# A nanobody interface with a Pedomonas NlpC/P60 protein

An arginine on one strand of the target, met by polar, aromatic and acidic side chains of the binder, was the most distinctive residue of this site. The target was an NlpC/P60 family protein from Pedomonas, possibly a single domain of it, and the binder was a 118-residue nanobody. However plausible, the structures and binding effects described here were computed, not measured.

Target sequence: MTTRGEEIAAAARGCVGTPFRLHGRVPGRGLDCVGLVAHVGRSLGLIGHDETGYGLSGSGARLEAGLARAGLVRVNAEAGRDQAGQDQAGQVGDVLLFDLGRGLLHVAVRSEHGIIHAHRGLGRVVEHRLDEEWRAALAAVWRFPAGVPAMGERGHG

Starting nanobody: QVQLVESGGGLVQPGGSLRLSCAASGFKSSSYSMNWYRQVPGQGLEWVTSITDDGFPHYADSVKGRFTVSRDNPKSTVSLQMNSLKPEDTGVYYCMAEKPTITGLRHWGQGTQVTVSS

The predicted pose of the binder on its target:
Amino acid sequence: MTTRGEEIAAAARGCVGTPFRLHGRVPGRGLDCVGLVAHVGRSLGLIGHDETGYGLSGSGARLEAGLARAGLVRVNAEAGRDQAGQDQAGQVGDVLLFDLGRGLLHVAVRSEHGIIHAHRGLGRVVEHRLDEEWRAALAAVWRFPAGVPAMGERGHG
Amino acid sequence: QVQLVESGGGLVQPGGSLRLSCAASGFKSSSYSMNWYRQVPGQGLEWVTSITDDGFPHYADSVKGRFTVSRDNPKSTVSLQMNSLKPEDTGVYYCMAEKPTITGLRHWGQGTQVTVSS
């Protein structure tokens, strides 16, 4: 039986190799870090509405507000800053939020092997281990909701 | 000096096979993800495959099931076995080593030509 977290990671993994494009929302053509999360959530029916318009202009409040509007919940509001000794970086399928400094926030999907994300410097969606550098930048963990019934979708089953 | 040297390219008929190799020197390649990219005529540079430092591979949809990437860390080499080659696989194949730090660190090879033609 595949868990929901494994399904989320697998959907993100299907995007590996997609070029990085700021504001990109199209797997295979271009994604940014938020675009990857949005694609995964919509493709699995975990978020319903397109959260277009929330930007990645470096405002942490805007990015986190966008995650909340999409229906994700913050698992640990004080994660990374107040949990000394915490080695756990979310469950498979969680959205990890990283503070890269200078107001730049970044999101990735937690996978069985580490993280999957649209990496600006490497120019594409990649999967790699969650090493000490990335762990040190971890600022929050967010989790997809159980599911969002679409208008007209059957709500059973 | 940091070097990545590709070899094994050549001319092959459709349906044929080639094995590319990339020899790394001048850096600790065992701690890098190793990648193959290709420059296809009339298109930009295209990611083909990656293999993480711990051996986990990823493939572009266009090559899944036909290509296999592998690495030999003691020999500082990465190989690409290409089977069932098609004319659309024609291009210059580049080896690229990357360390997925926050900013990203990459080293590129010079490329090797693969031509699939009758």

Numbering is sequential along each chain and follows no antibody scheme. The arginine, target R124, formed hydrogen bonds with binder N35, Y37 and S50 and a salt bridge with E98, and lay against framework residue W47. CDR2 reached target E127 and R129, while CDR3 ran past target H119, L122 and W134. Each mutant was built on and compared with the incumbent, the best design up to that point.

## CDR3 beside target H119

When T101->P was made in the binder, predicted binding fell sharply. The backbone of T101 had formed a hydrogen bond with target H119, and the mutant could not be placed reliably. Proline lacks an amide hydrogen and restricts the backbone, so it may have disrupted this part of the loop.

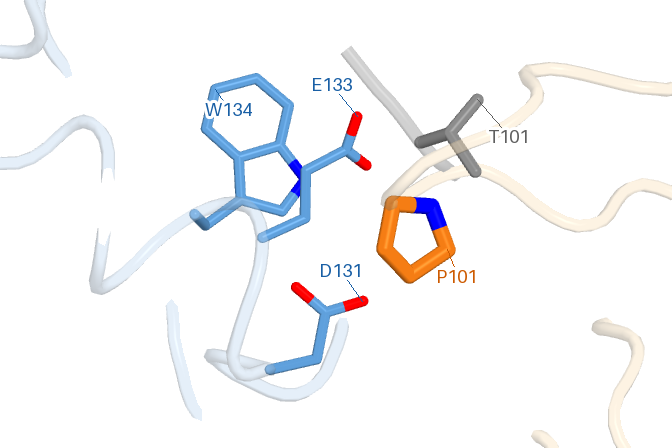
T101->P laid onto the incumbent's pose, with the old side chain gray, the new one orange, and target D131, E133 and W134 blue. Each close-up shows one of several predicted models, with close polar atoms joined by dashes; the discussion ignores those that don't recur across predictions.

Carrying G104->V, the nanobody was predicted to bind more weakly than the incumbent. Glycine had only grazed target H119 and L122. Valine rested against target G121 and L122, but binder I102 lost its backbone hydrogen bond to H119, which may have outweighed the added contact.

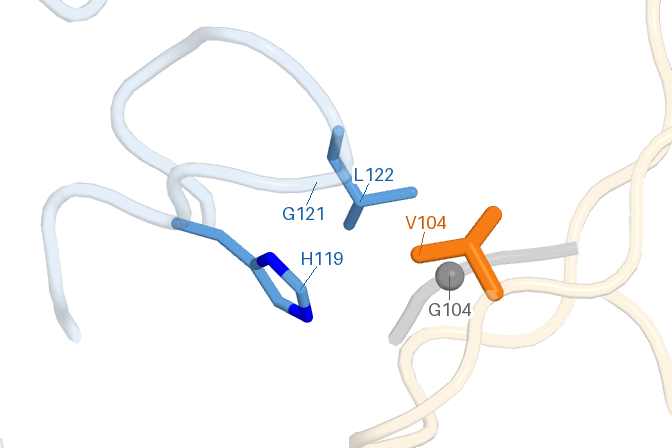
G104->V with target H119, G121 and L122.

Against the modelled target, the I102->Y mutant performed far worse than the incumbent. Isoleucine had nestled against target L100, E133 and W134, with backbone hydrogen bonds to H119 and E133. No dependable binding arrangement emerged for tyrosine, whose larger ring may have fitted this space poorly.

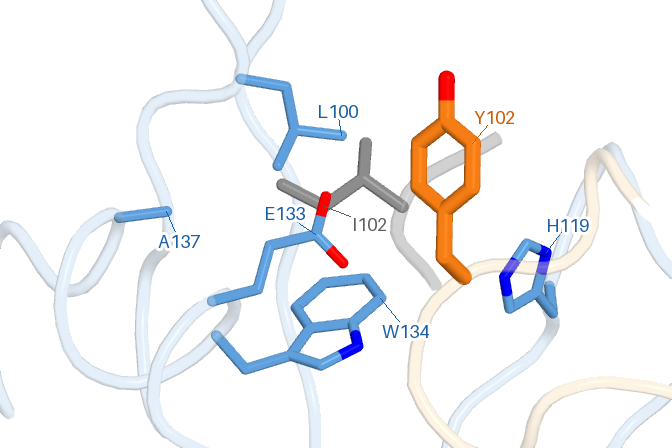
I102->Y laid onto the incumbent's pose, with target L100, H119, E133 and W134.

For T101->K + G104->T, the prediction was a regression from the incumbent. K101 kept the backbone bond to target H119 and added a salt bridge to D131 and contact with E133, while T104 met target G121 and L122. However, the binder shifted and I102 again lost its bond to H119. That loss accompanied both branched replacements of G104, suggesting a need for glycine, although these two changes were not separated.

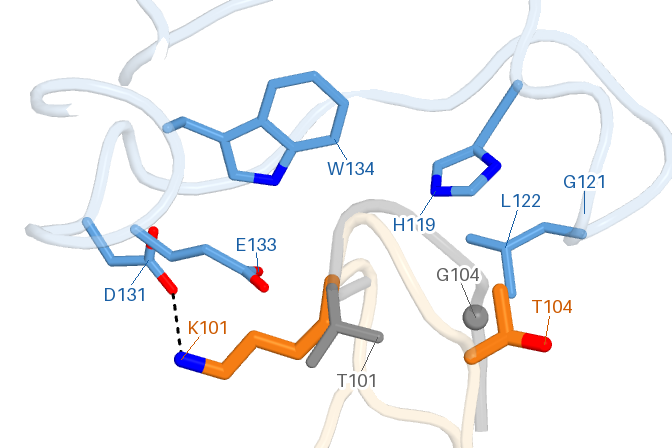
T101->K + G104->T with target H119, G121, L122, D131 and E133.

## The surroundings of target R124 and W134

The S50->R change appeared to hurt predicted binding severely. Serine had been hydrogen-bonded to target R124, and the mutant's position on the target was uncertain. A long, positive side chain beside that arginine probably brought both crowding and repulsion.

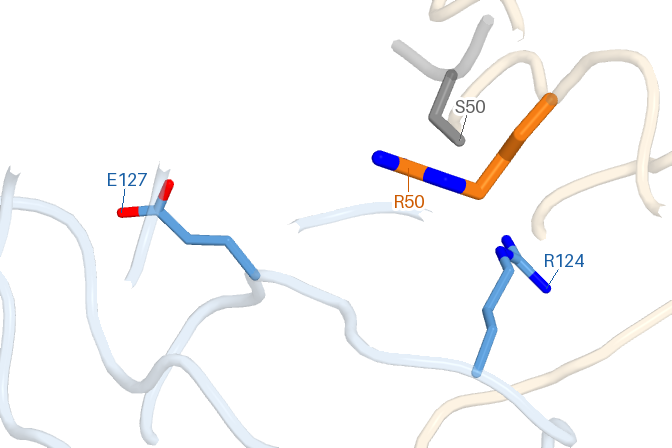
S50->R with target R124 and E127.

With I102->E in the binder, computed binding dropped steeply. No reliable complex was obtained. Glutamate would put a negative charge where isoleucine had touched the hydrophobic target residues L100 and W134, and close to the acidic E133.

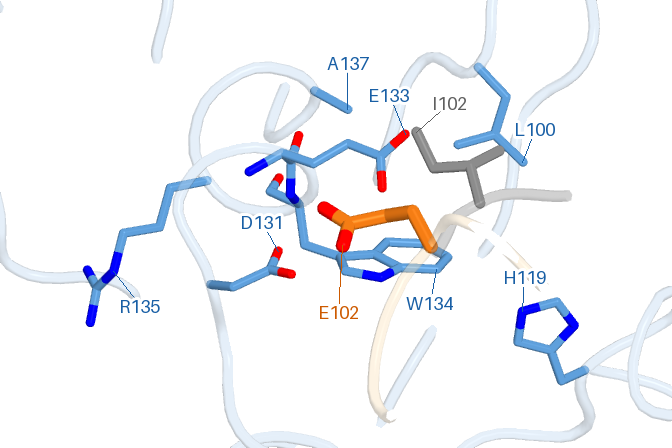
I102->E laid onto the incumbent's pose, with target L100, D131, E133 and W134.

Bearing H58->N + P100->Q, the nanobody was expected to bind far more weakly than the incumbent. H58 had lain against target R13, V16 and E127 and formed a hydrogen bond with E127. P100 had touched target H128 and bonded to W134 through its backbone. The mutant lacked a trustworthy placement, and this comparison could not divide the loss between the changes.

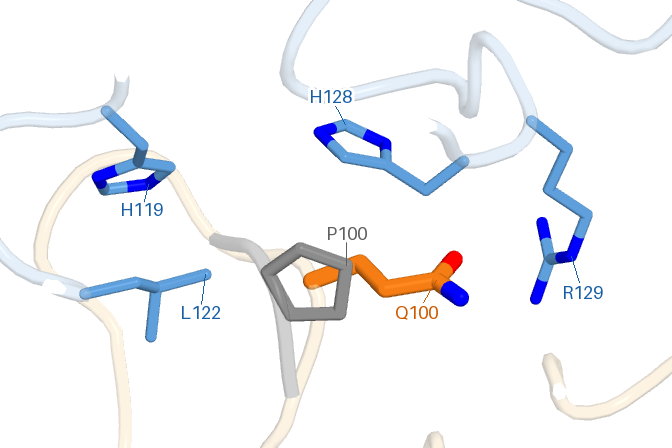
P100->Q with target H119, L122, H128 and R129.

The P100->S + L105->S mutant performed better than the incumbent in the prediction, and both changes were carried forward. S100 preserved the contact with target H128 and the backbone bond to W134, while S105, like leucine, only brushed target L122. The contacts therefore did not explain the gain. A less constrained loop or less exposed hydrophobic surface may have helped, but neither change was tested alone.

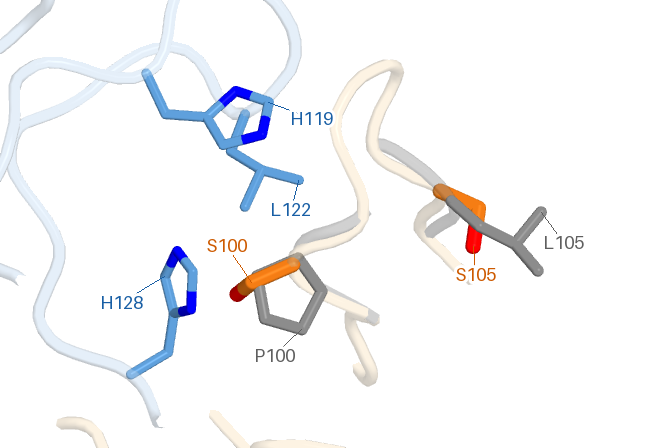
P100->S + L105->S with target H119, L122 and H128.

## CDR2 and CDR3 along target E127 to W134

H58->N alone was computed to be a large regression from the new incumbent. Asparagine still touched target V16 but lost histidine's packing and hydrogen bond with E127. Binder F56 gained contact with E127, and binder R106 bonded to the backbone of target G121, without making up the loss. The shorter side chain probably could not span V16 and E127 as the ring had.

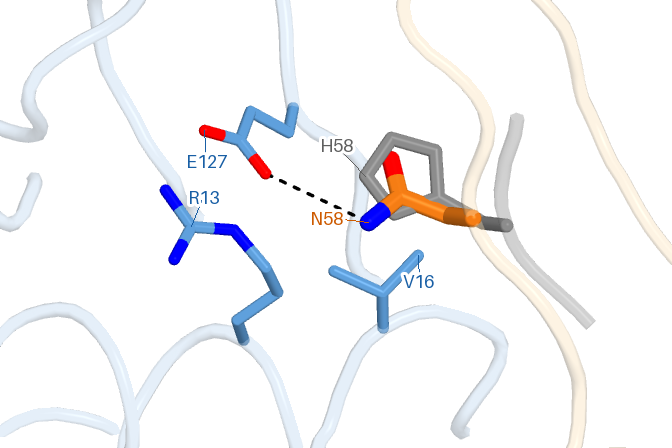
H58->N with target R13, V16 and E127.

The I102->D change seemed to do great harm to modelled binding. The fit against target L100, E133 and W134 gave way to an unresolved placement. As with glutamate, an acid probably suited this partly hydrophobic, partly acidic surface poorly.

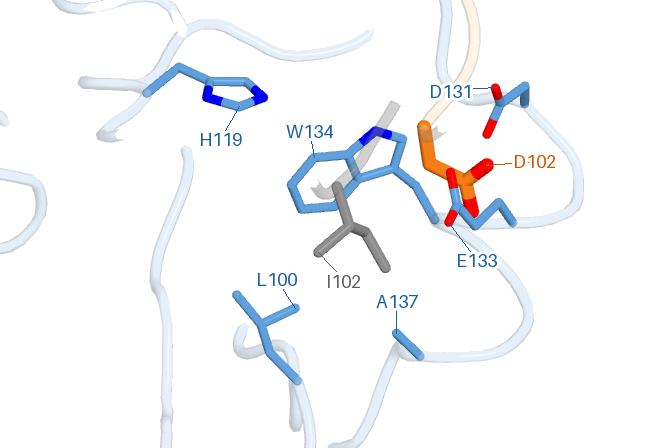
I102->D laid onto the incumbent's pose, with target L100, H119, E133 and W134.

When D53->Y was introduced, predicted binding went down. Aspartate's salt bridge with target R129 was replaced by tyrosine lying against the same residue. Although binder T52 gained contact with target E127 and binder D54 bonded to target H113, the charge pair appeared to be worth more.

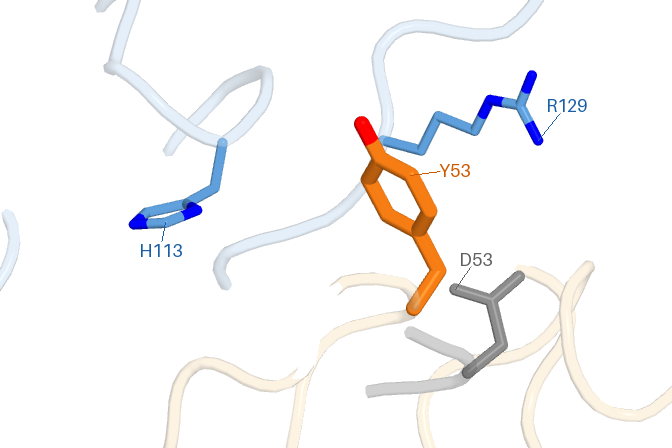
D53->Y with target H113 and R129.

Carrying S31->D + S100->Y, the nanobody was predicted to be a weaker binder than the incumbent. Position 31 in CDR1 made no lasting target contact in either form. Y100 kept serine's interactions and also reached target L122 and V126. Elsewhere, binder Y37 settled against target R124 and F56 against target E127, but binder R106 came close to the like-charged R124. That repulsion or the new aspartate could have offset the added packing.

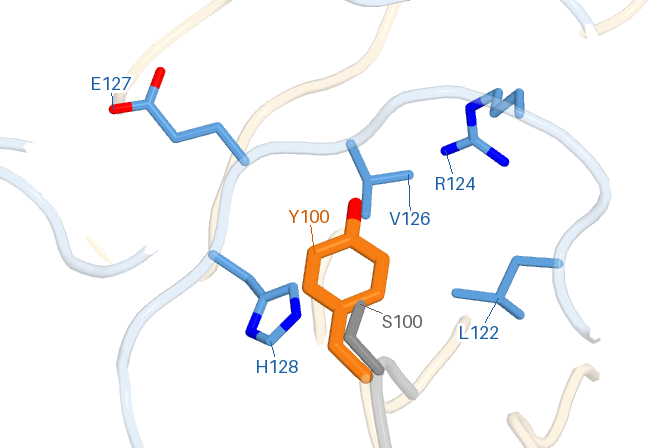
S100->Y with target L122, R124, V126, E127 and H128.

Against the modelled target, the S50->F + H58->A mutant fared far worse than the incumbent. It lacked the side chains that had formed hydrogen bonds with target R124 and E127, and could not be positioned with any certainty. Crowding at position 50, a gap at position 58, or both may have been responsible.

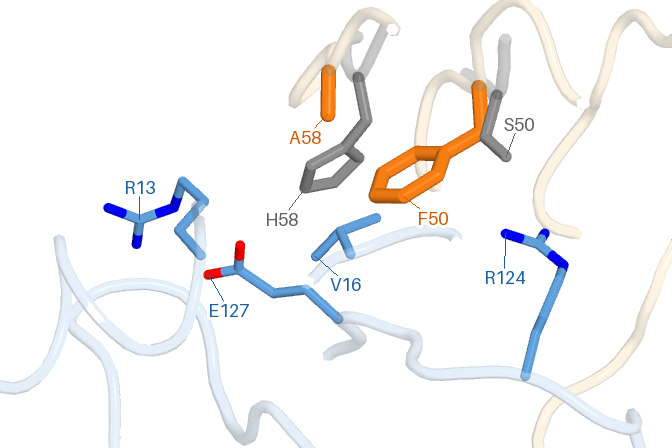
S50->F + H58->A with target R13, V16, R124 and E127.

For T101->V + I102->W, the computed result was a severe regression. The original pair had held target H119 through backbone bonds, and no credible arrangement was found for the mutant. Valine is close to threonine in size and tryptophan much larger than isoleucine, so a poor fit at position 102 was plausible, though not isolated here.

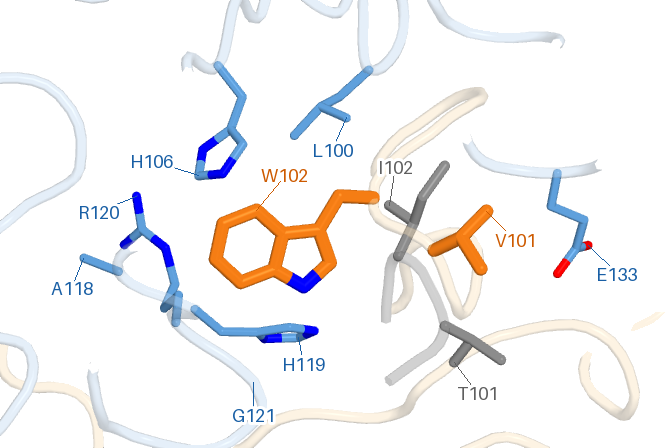
T101->V + I102->W with target L100, H106, H119 and E133.

## CDR1 and the adjoining binding face

The S33->G change appeared to help predicted binding and was retained. Neither residue made a persistent target contact, so the contacts offered no explanation. Glycine may have acted indirectly, giving CDR1 or its neighbours more room to adjust.

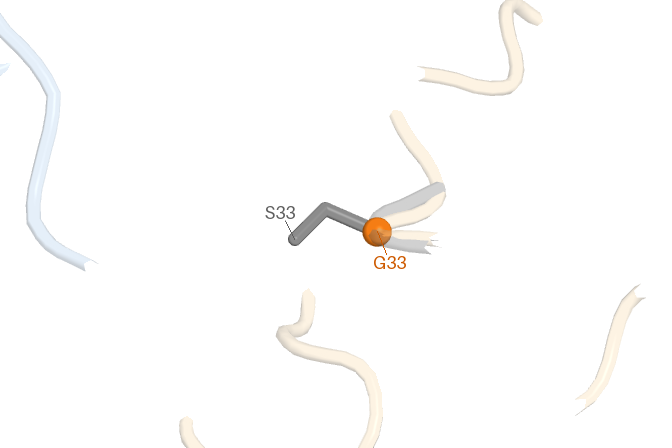
S33->G, with no target residue near enough to be drawn.

When S100->Y was made in this G33 incumbent, predicted binding went up, and the change was kept. Tyrosine preserved the contact with target H128 and the backbone bond to W134, and added contact with L122, a suitable hydrophobic partner for its ring. Binder D54 also gained a hydrogen bond to target H113 and a salt bridge to R129. The earlier tyrosine mutant had carried D31 and S33, so either difference could account for the opposite outcomes.

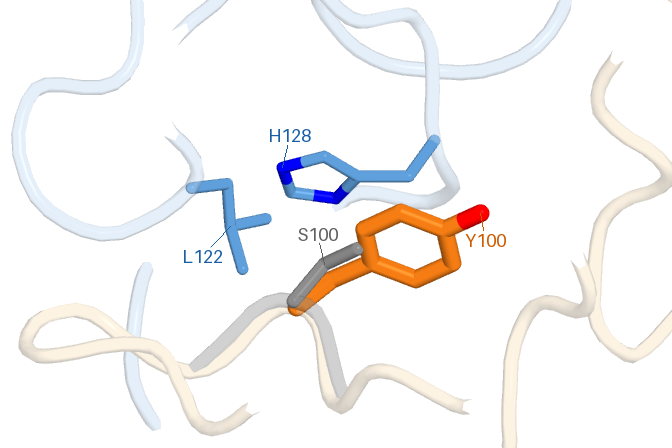
S100->Y with target L122 and H128.

With S50->R on this background, the nanobody was expected to bind far more weakly than the incumbent. Arginine gave up serine's hydrogen bond to target R124 and merely skimmed V16, while binder W47 lost its contacts with target V16, G17 and R124. New contacts from binder D53 to target R129 and from H58 to target R13 did not compensate. Bulk at position 50 thus seemed to disturb the adjacent framework contact as well.

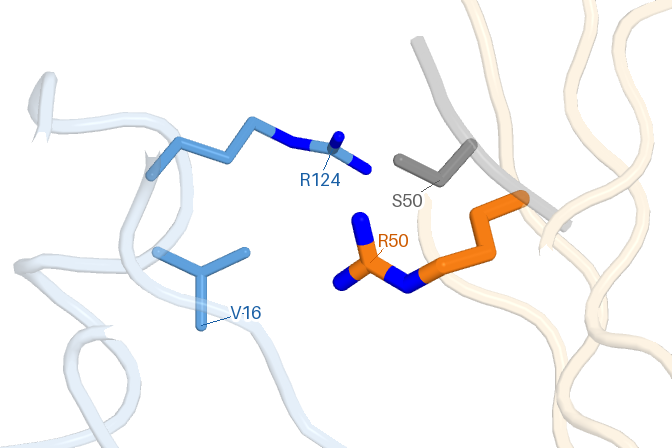
S50->R with target V16 and R124.

The S50->F + I102->G mutant performed far worse than the incumbent in the prediction. It removed both the hydroxyl that had bonded to target R124 and the side chain that had rested on target L100 and W134, and it yielded no convincing complex. The separate effects were unknown.

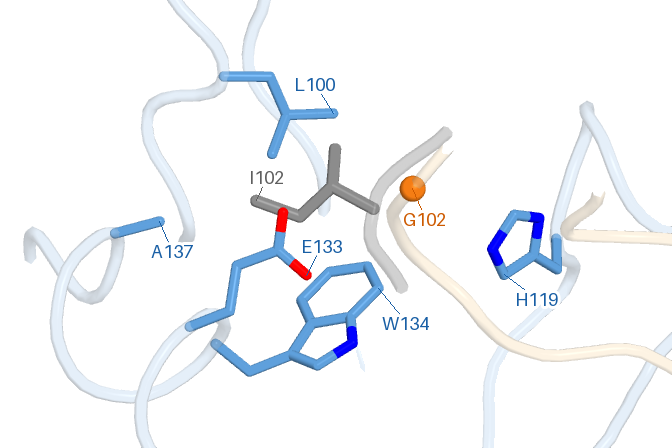
I102->G laid onto the incumbent's pose, with target L100, H119, E133 and W134.

## The interface as a whole

The best design carried S33->G + P100->Y + L105->S relative to the start. It was predicted to bind far better than the starting nanobody, and its interface was modelled with confidence.

Final nanobody: QVQLVESGGGLVQPGGSLRLSCAASGFKSSSYGMNWYRQVPGQGLEWVTSITDDGFPHYADSVKGRFTVSRDNPKSTVSLQMNSLKPEDTGVYYCMAEKYTITGSRHWGQGTQVTVSS

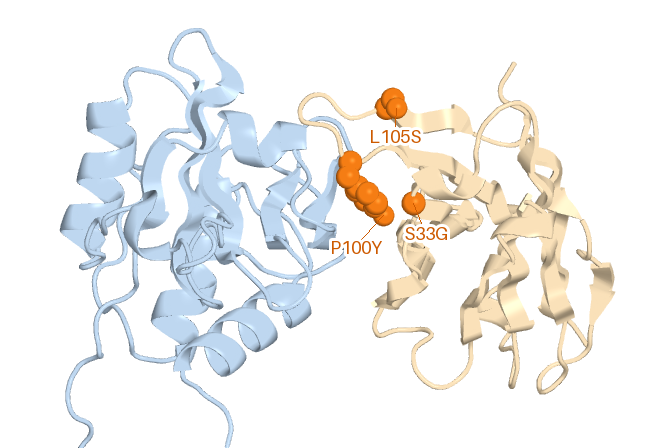
The final complex, with the target pale blue, the binder pale orange, and side chains that differ from the start as orange spheres.

The predictions favored a binder that surrounded target R124 with N35, Y37, W47, E98 and a small hydrogen-bonding serine at position 50. In CDR2, they also favored histidine at 58 against target V16 and E127, and an acid at 53, joined by D54, facing target R129. In CDR3, they favored isoleucine at 102 against target L100 and W134, with intact backbone bonds from positions 101 and 102 to target H119. Tyrosine at 100 was favored against target L122 and H128 in a binder that also had S31, G33 and S105.

The predictions disfavored every mutant with a bulky residue at binder position 50, proline at 101, an acid, aromatic or glycine at 102, or a branched residue at 104. Added contacts did not rescue mutants that gave up an existing hydrogen bond or salt bridge, and the predicted gains all came from changes that left those interactions in place.